The target is an NADPH-dependent FMN reductase from Alphaproteobacteria. The site is a stretch of helix near its C-terminus, together with neighboring loops, and the binder is a helical miniprotein of 64 residues. All structures and binding effects here are computed estimates that await experimental confirmation.

Target sequence: MFIPVIYGSVRNARVGIRAARMMTKAIDARGKEAKLIDPALFRLPLLDKRIFEFEDEEMPAAISELSEIFKRANAFVFVTAEYNHCIPPALKNLVDHFGTDEFGGRPAGIVSYSASRFGGVRAAEQMRLLVPSFGAITIPNAMSIPEVGDAIGEDGTTPHGSPWPDLTDAFLTELFAWARAAPGKTNHDGID

Starting binder: MEKIIKAASKLMKGILGPLVEKNASKMDKEELKTFSKSLVRYLEERIPNDEDYKEFKRLVEEEF

Here is the predicted structure of the unmutated complex.
Amino acid sequence: MFIPVIYGSVRNARVGIRAARMMTKAIDARGKEAKLIDPALFRLPLLDKRIFEFEDEEMPAAISELSEIFKRANAFVFVTAEYNHCIPPALKNLVDHFGTDEFGGRPAGIVSYSASRFGGVRAAEQMRLLVPSFGAITIPNAMSIPEVGDAIGEDGTTPHGSPWPDLTDAFLTELFAWARAAPGKTNHDGID
Amino acid sequence: MEKIIKAASKLMKGILGPLVEKNASKMDKEELKTFSKSLVRYLEERIPNDEDYKEFKRLVEEEF
Repeated sequence: MFIPVIYGSVRNARVGIRAARMMTKAIDARGKEAKLIDPALFRLPLLDKRIFEFEDEEMPAAISELSEIFKRANAFVFVTAEYNHCIPPALKNLVDHFGTDEFGGRPAGIVSYSASRFGGVRAAEQMRLLVPSFGAITIPNAMSIPEVGDAIGEDGTTPHGSPWPDLTDAFLTELFAWARAAPGKTNHDGID
Repeated sequence: MEKIIKAASKLMKGILGPLVEKNASKMDKEELKTFSKSLVRYLEERIPNDEDYKEFKRLVEEEF
């Protein structure tokens, strides 16, 4: 079972990458394959052409690589900040390059975070509108992580007695069950 | 468990119905319980008054 963890920020002071690292570690600890999708490493241009609008020879390598990653996914985890009540520009720009071939027919879980006490819940609601537009299925469970800089260490670890390990386990158990029921068109051997 | 799988497949018709039936029949009891309870939550937000949904919810509550 392969699950990309899609992180949505390219800002230099990216405290919320901690939440993406926590999720990546937790998926790996459950014996599943995770991949952190960091938009700072792929450097997608501001949207001009969606993947199906490119001529064969003009398709950027980053878009081709991400398309192959997403097509082999059994489920997705989106990790979003909240910028002015909305999802970050980098996340919107990343997903808008792709379509149903990359995301369709597979479950997605939403993890939101904030520096403040609200946990990015407005951005999470926007993701619930956006994700189905690509044909993906937003699972009912979600995680909202207030004060992410205090909640999660730089490497994605959590303090003793933190609620986040149990909440993550419940979230991933639900996501894995959806992925078993609906692994998508690009399902590979070893859905486990 | 077979009635739950068929009821779930019927409700997810057109998008995931055939795939759900095929794959859910391979799930163990705990996996099916997790998925079925989550699907009840998913459908309650969308079609709470649908008669096929109400029967699915009843079957899940009876089994799990």

The target's helix presents T173, E174, A177, W178, R180 and A181. Loops add I137, P140, A182 and P183, and another helix adds R128. Throughout, residues numbered above 64 are the target's and the rest are the binder's.

## Variant 1: N23->Y + R41->K

N23, in binder helix 2, hydrogen-bonds to the backbone of target A181 and rests against A181 and P183. R41, in helix 3, lies on P140 and forms a salt bridge with E174.

Against the starting design, this variant loses heavily on predicted affinity and has no reliable pose. Tyrosine probably cannot reproduce the short amide's hydrogen bond, and lysine keeps the charge but lacks arginine's flat guanidinium group. Either could be responsible.

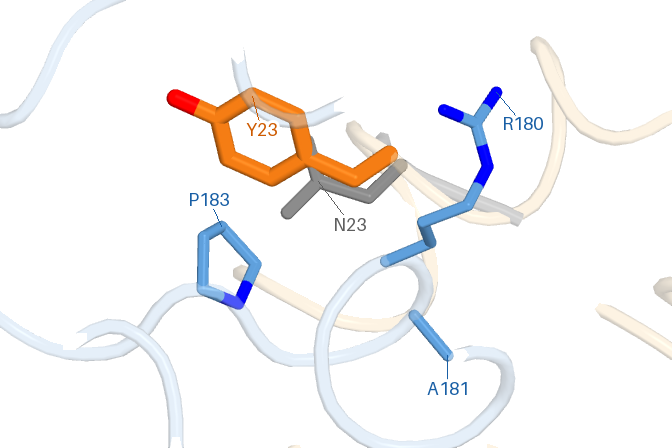
N23->Y near target R180, A181 and P183, with the old side chain gray, the new one orange and target residues blue. Each close-up shows one of several predicted models, with close polar atoms joined by dashes; the text goes by what most predictions agree on, which may be fewer bonds.

## Variant 2: L19->Q + F35->D

L19, in helix 2, only grazes target A181. F35, in helix 3, covers A177, W178 and A181.

Predicted affinity is greatly reduced, and the binder cannot be placed with confidence. The likelier cause is aspartate, which would bring a charge onto a nonpolar patch with no partner to compensate.

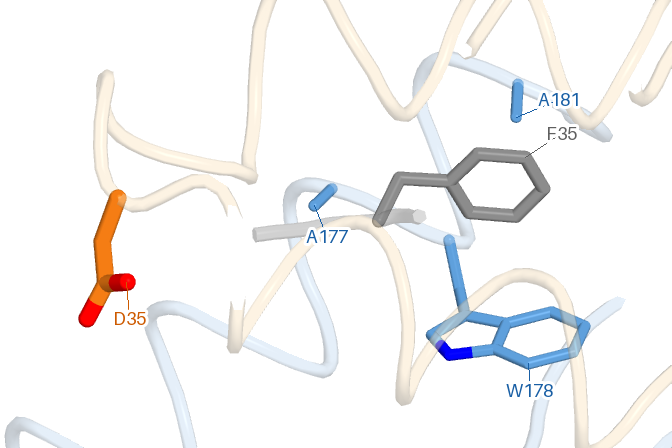
F35->D beside target A177, W178 and A181.

## Variant 3: M27->F + F35->I

M27, in the loop before helix 3, leans on target R180 and A181, next to the patch under F35.

This variant is predicted to bind far more loosely, with no dependable pose. Both new residues are hydrophobic, so nonpolar character alone seems insufficient. Branched isoleucine may fit poorly where a flat ring lay.

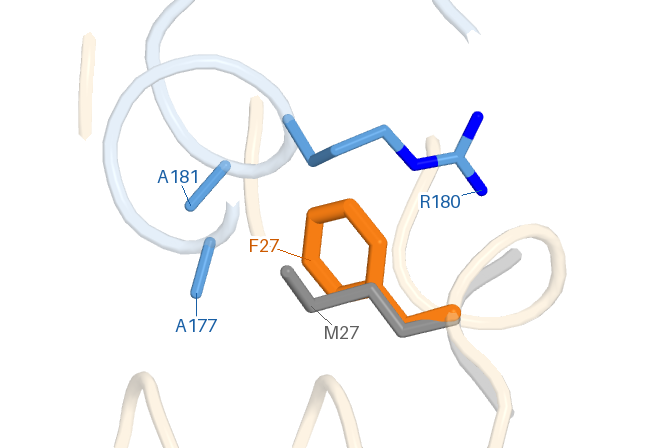
M27->F beside target A177, R180 and A181.

## Variant 4: I15->T + M27->F

I15, in helix 1, has no lasting contact with the target. M27 lies against R180 and A181.

The modeled complex suggests that binding is essentially unchanged, so the starting design stays. T15 remains out of contact, while F27 keeps methionine's partners and adds A177. Since F27 is tolerated here, F35->I becomes the main suspect in variant 3.

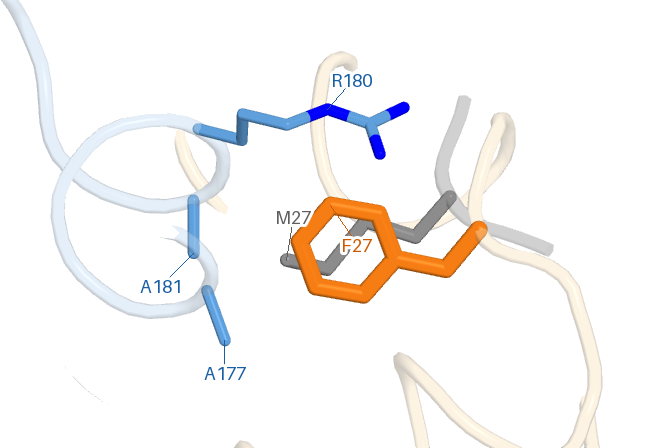
M27->F with target A177, R180 and A181.

## Variant 5: I15->T + E44->Q

Neither I15 nor E44, in helix 3, touches the target consistently.

With the starting design as the baseline, the pair raises predicted affinity, and both substitutions are carried forward. The new residues also make no steady contact, so the interface does not explain the gain. Removing a negative charge might help indirectly.

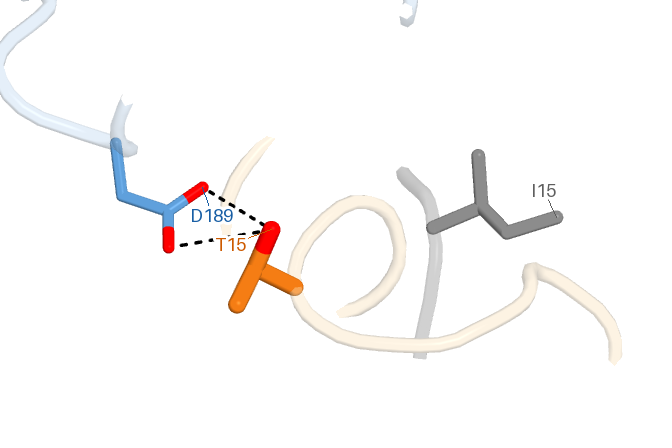
I15->T shown with target D189.

## Variant 6: M27->F + K54->L

M27 contacts target R180 and A181, whereas K54, in helix 4, is off the interface.

Against the best design so far, this variant loses on predicted affinity. F27 touches R180 and A181 without reaching A177, and L54 touches nothing on the target. The contacts offer little explanation, though replacing lysine with leucine could unsettle the binder's own surface.

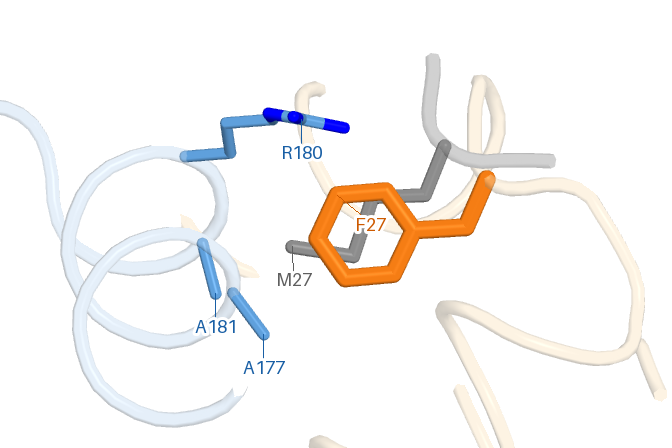
M27->F alongside target A177, R180 and A181.

## Variant 7: L19->M + K22->E + F35->Y

L19 brushes target A181, its helix 2 neighbor K22 has no regular partner, and F35 sits on A177, W178 and A181.

Predicted affinity falls steeply. M19 reaches P183, E22 stays out of contact, and Y35 keeps the same partners as phenylalanine. Burying tyrosine's hydroxyl on a nonpolar patch may be costly, although the other substitutions could contribute.

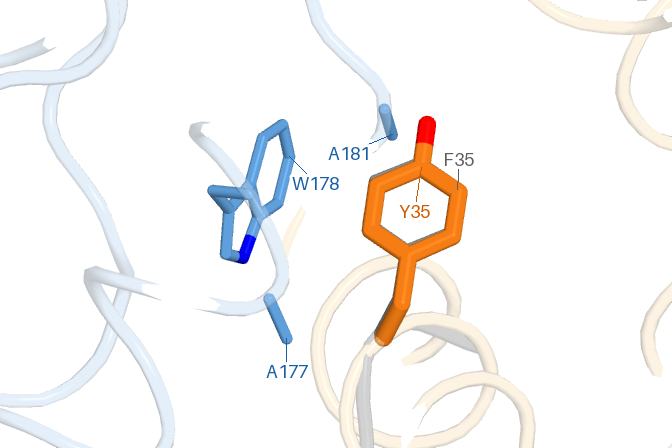
F35->Y against target A177, W178 and A181.

## Variant 8: K22->E + L39->A

K22 makes no sustained target contact. L39, in helix 3, presses against W178.

This variant is expected to bind more loosely than the best design so far. A39 still touches W178, but a methyl group covers less of the indole, which plausibly weakens packing. The charge reversal at 22, shared with variant 7, may also matter.

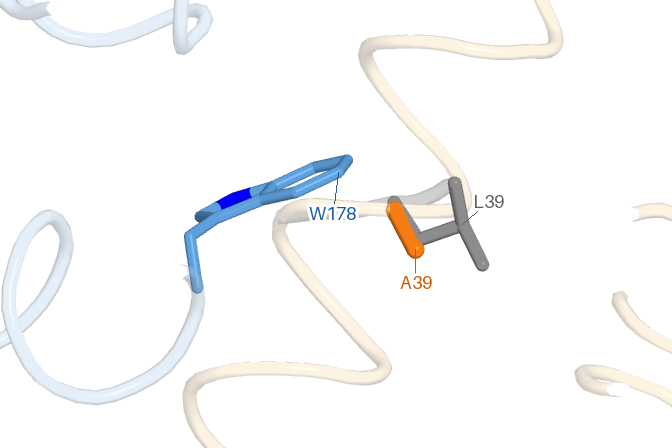
L39->A beside target W178.

## Variant 9: L16->Y + E31->W + T34->R

L16, in helix 1, lightly touches target G105, I137 and A182. In helix 3, E31 forms a salt bridge with R180, and T34 rests on T173 and A177.

The model suggests much looser binding and yields no trustworthy pose. All three side chains grow, so crowding is plausible. R180 also loses its acidic partner and may be repelled by the new arginine.

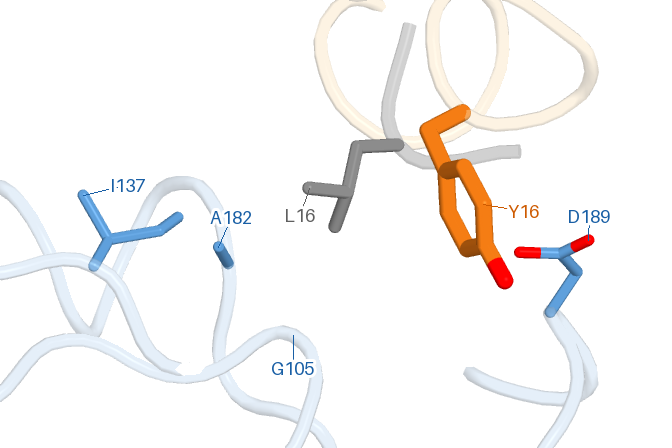
L16->Y near target G105, I137, A182 and D189.

## Variant 10: T15->S + S38->L + Y42->H

T15 has no steady partner. In helix 3, S38 hydrogen-bonds to target E174 and W178, and Y42 spreads over I137, P140 and W178.

Together these substitutions sharply lower predicted affinity, leaving the pose uncertain. Leucine cannot make serine's hydrogen bonds and needs more room, while histidine offers a smaller, more polar ring. Both probably disturb the packing around W178.

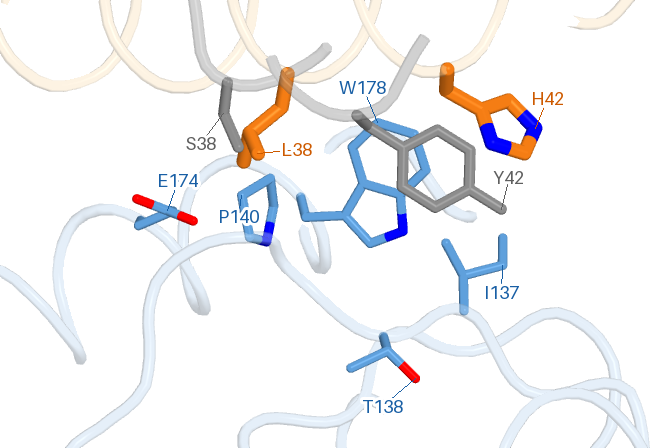
S38->L + Y42->H among target I137, T138, P140, E174 and W178.

## Variant 11: M12->A + Y42->F

M12, in helix 1, just reaches target I137. Y42 covers I137, P140 and W178.

Against the best design so far, predicted affinity drops. A12 loses contact, while F42 keeps tyrosine's partners. L16 and L19 now meet P183, and N23 gains a hydrogen bond to the A182 backbone. These additions apparently fail to offset the loss of methionine's bulk, tyrosine's hydroxyl, or both.

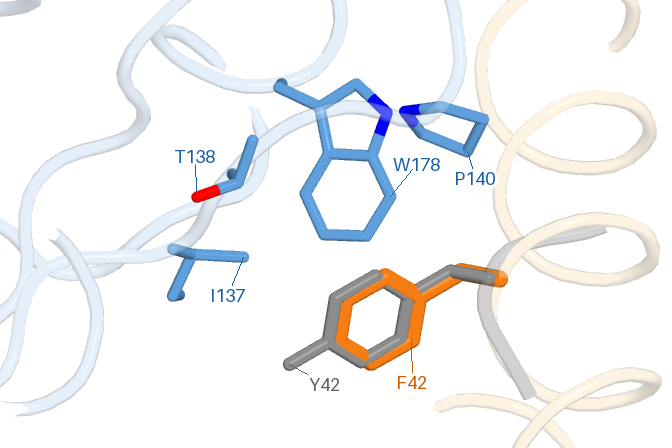
Y42->F near target I137, T138, P140 and W178.

## Variant 12: M27->D + E31->W

Both old residues engage target R180: M27 by packing that extends to A181, and E31 by a salt bridge.

Predicted affinity is far lower, and no convincing pose emerges. Moving the acid to position 27 does not appear to replace the original arrangement. Aspartate is short and offers little nonpolar surface, and tryptophan may crowd R180.

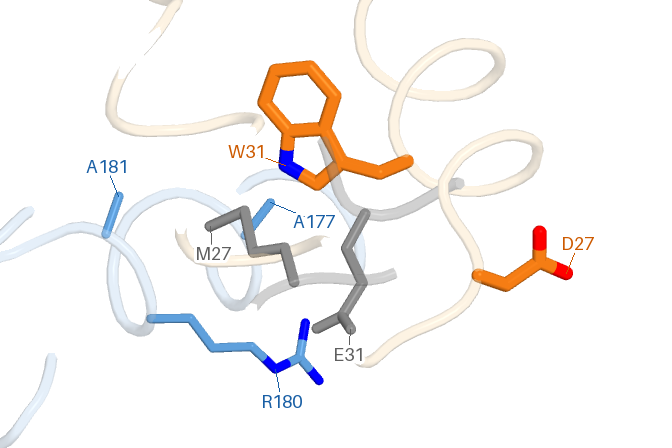
M27->D + E31->W around target A177, R180 and A181.

## Variant 13: M12->R + L16->Y + E31->K

M12 and L16 make glancing contacts around target I137, and E31 pairs with R180.

This variant is predicted to bind much more weakly, without a settled pose. Lysine would face R180 with a like charge, while arginine and tyrosine bring polar groups toward a hydrophobic region. Every E31 replacement so far has fared badly, but always alongside other changes.

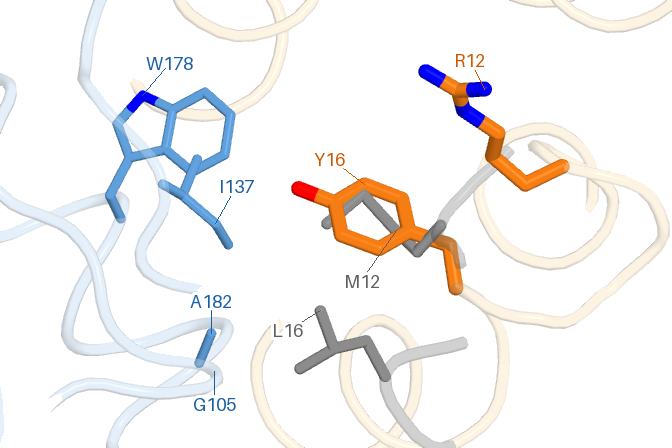
M12->R + L16->Y near target G105, I137, W178 and A182.

## Variant 14: K3->E + L19->Q

K3, early in helix 1, has no target partner. L19 makes only marginal contact with A181.

The modeled complex suggests tighter binding, and both substitutions join the best design so far. Q19 hydrogen-bonds to the backbone of target G184, L16 settles onto I137, and E3 stays off the interface. An amide plausibly suits the loop's available backbone, though E3 may share the credit. This result also points to F35->D as the problem in variant 2.

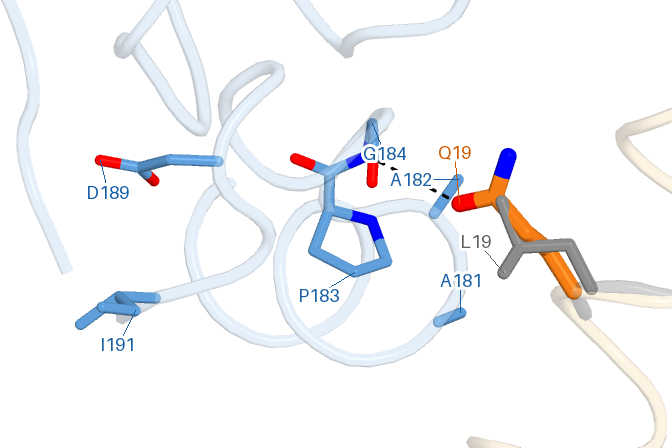
L19->Q beside target A181, A182, P183, G184, D189 and I191.

## Variant 15: Q19->F + R46->K

Q19 hydrogen-bonds to target G184. R46, in helix 3, sits near the like charge of R128.

With the best design so far as the baseline, predicted affinity falls a long way. F19 lies on P183 without the hydrogen bond, and K46 has no steady contact. L16 gains W178 and A182, N23 bonds to the A182 backbone, and binder V20 leaves A181. The ring may shift helix 2 unfavorably, outweighing any relief of repulsion.

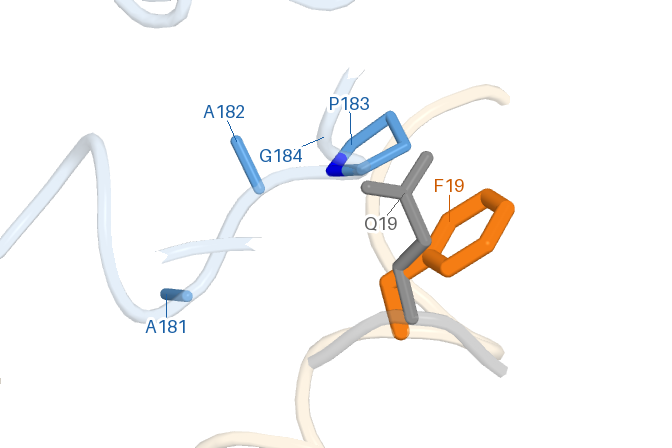
Q19->F beside target A181, A182, P183 and G184.

## Variant 16: L39->M + E45->V

L39 lies against target W178, and E45, in helix 3, forms a salt bridge with R128.

This variant roughly ties on predicted affinity and is not kept. M39 still meets W178, but V45 loses the salt bridge. Q19 gains contact with A182 and P183, while L16 leaves I137. Methionine seems an adequate stand-in for leucine and the salt bridge dispensable, unless opposing effects cancel.

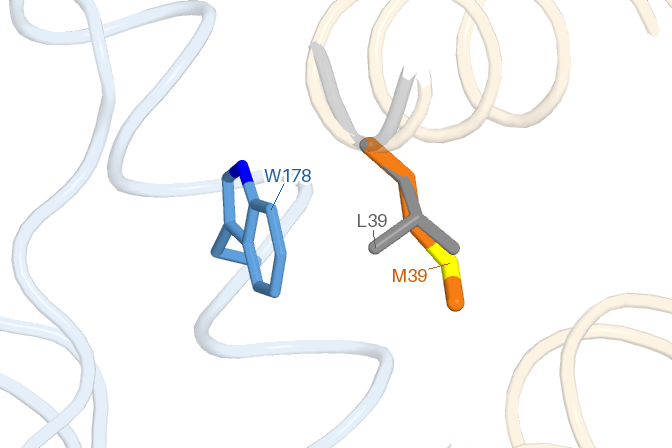
L39->M against target W178.

## Variant 17: I5->V + A24->L + M27->F

I5, in helix 1, and A24, in helix 2, have no steady target contact. M27 rests on R180 and A181.

Predicted affinity improves, and all three substitutions are kept. V5 remains off the interface, L24 reaches A181, and F27 covers A177, R180 and A181. M12 and L16 gain W178, and T15 meets I137. Meanwhile L16 leaves G105, V20 leaves A181, and the Q19 hydrogen bond disappears. Fuller hydrophobic coverage is the likely reason, but F27 brought no gain in earlier combinations and cannot be credited alone.

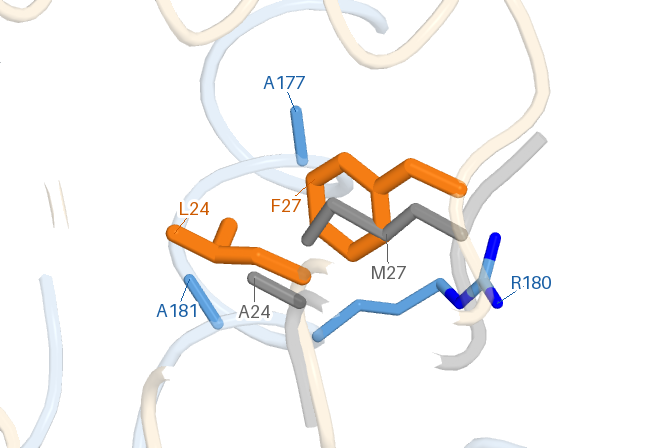
A24->L + M27->F around target A177, R180 and A181.

## What the predictions favor

Variant 17 is the best design overall, with a confidently modeled interface and far better predicted binding than the start. It carries K3->E + I5->V + I15->T + L19->Q + A24->L + M27->F + E44->Q.

Final binder: MEEIVKAASKLMKGTLGPQVEKNLSKFDKEELKTFSKSLVRYLQERIPNDEDYKEFKRLVEEEF

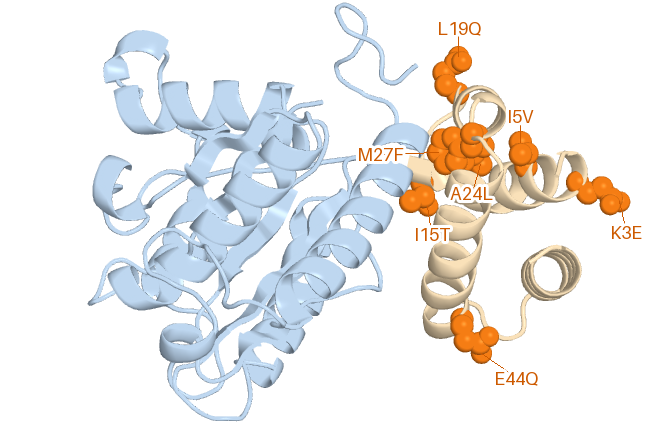
The final complex, with the target pale blue, the binder pale orange and side chains that differ from the start as orange spheres.

The predictions favor a close hydrophobic cover over target A177, W178, A181 and I137. Binder F35 is central: every variant replacing it with an acid, a branched side chain or tyrosine is predicted to be far weaker. Around it, they favor tyrosine at 42, leucine or methionine at 39, and nonpolar residues at 12 and 16, with leucine at 24 and phenylalanine at 27 extending the cover.

The favored polar residues match particular target groups: a small hydroxyl at 38 for E174 and W178, an amide at 23 for the A181 backbone, and an acid at 31 for R180. T34 and R41 border this core. Glutamine fares better than phenylalanine at 19, although its hydrogen bond does not persist, and the E45 salt bridge looks optional.

The predictions argue against charge on the nonpolar patch, positive charge facing R180, bulky replacements at 16, 23, 31, 34 and 38, and trimming 12 or 39 to alanine. Because every variant combines substitutions, these preferences for individual positions remain inferences.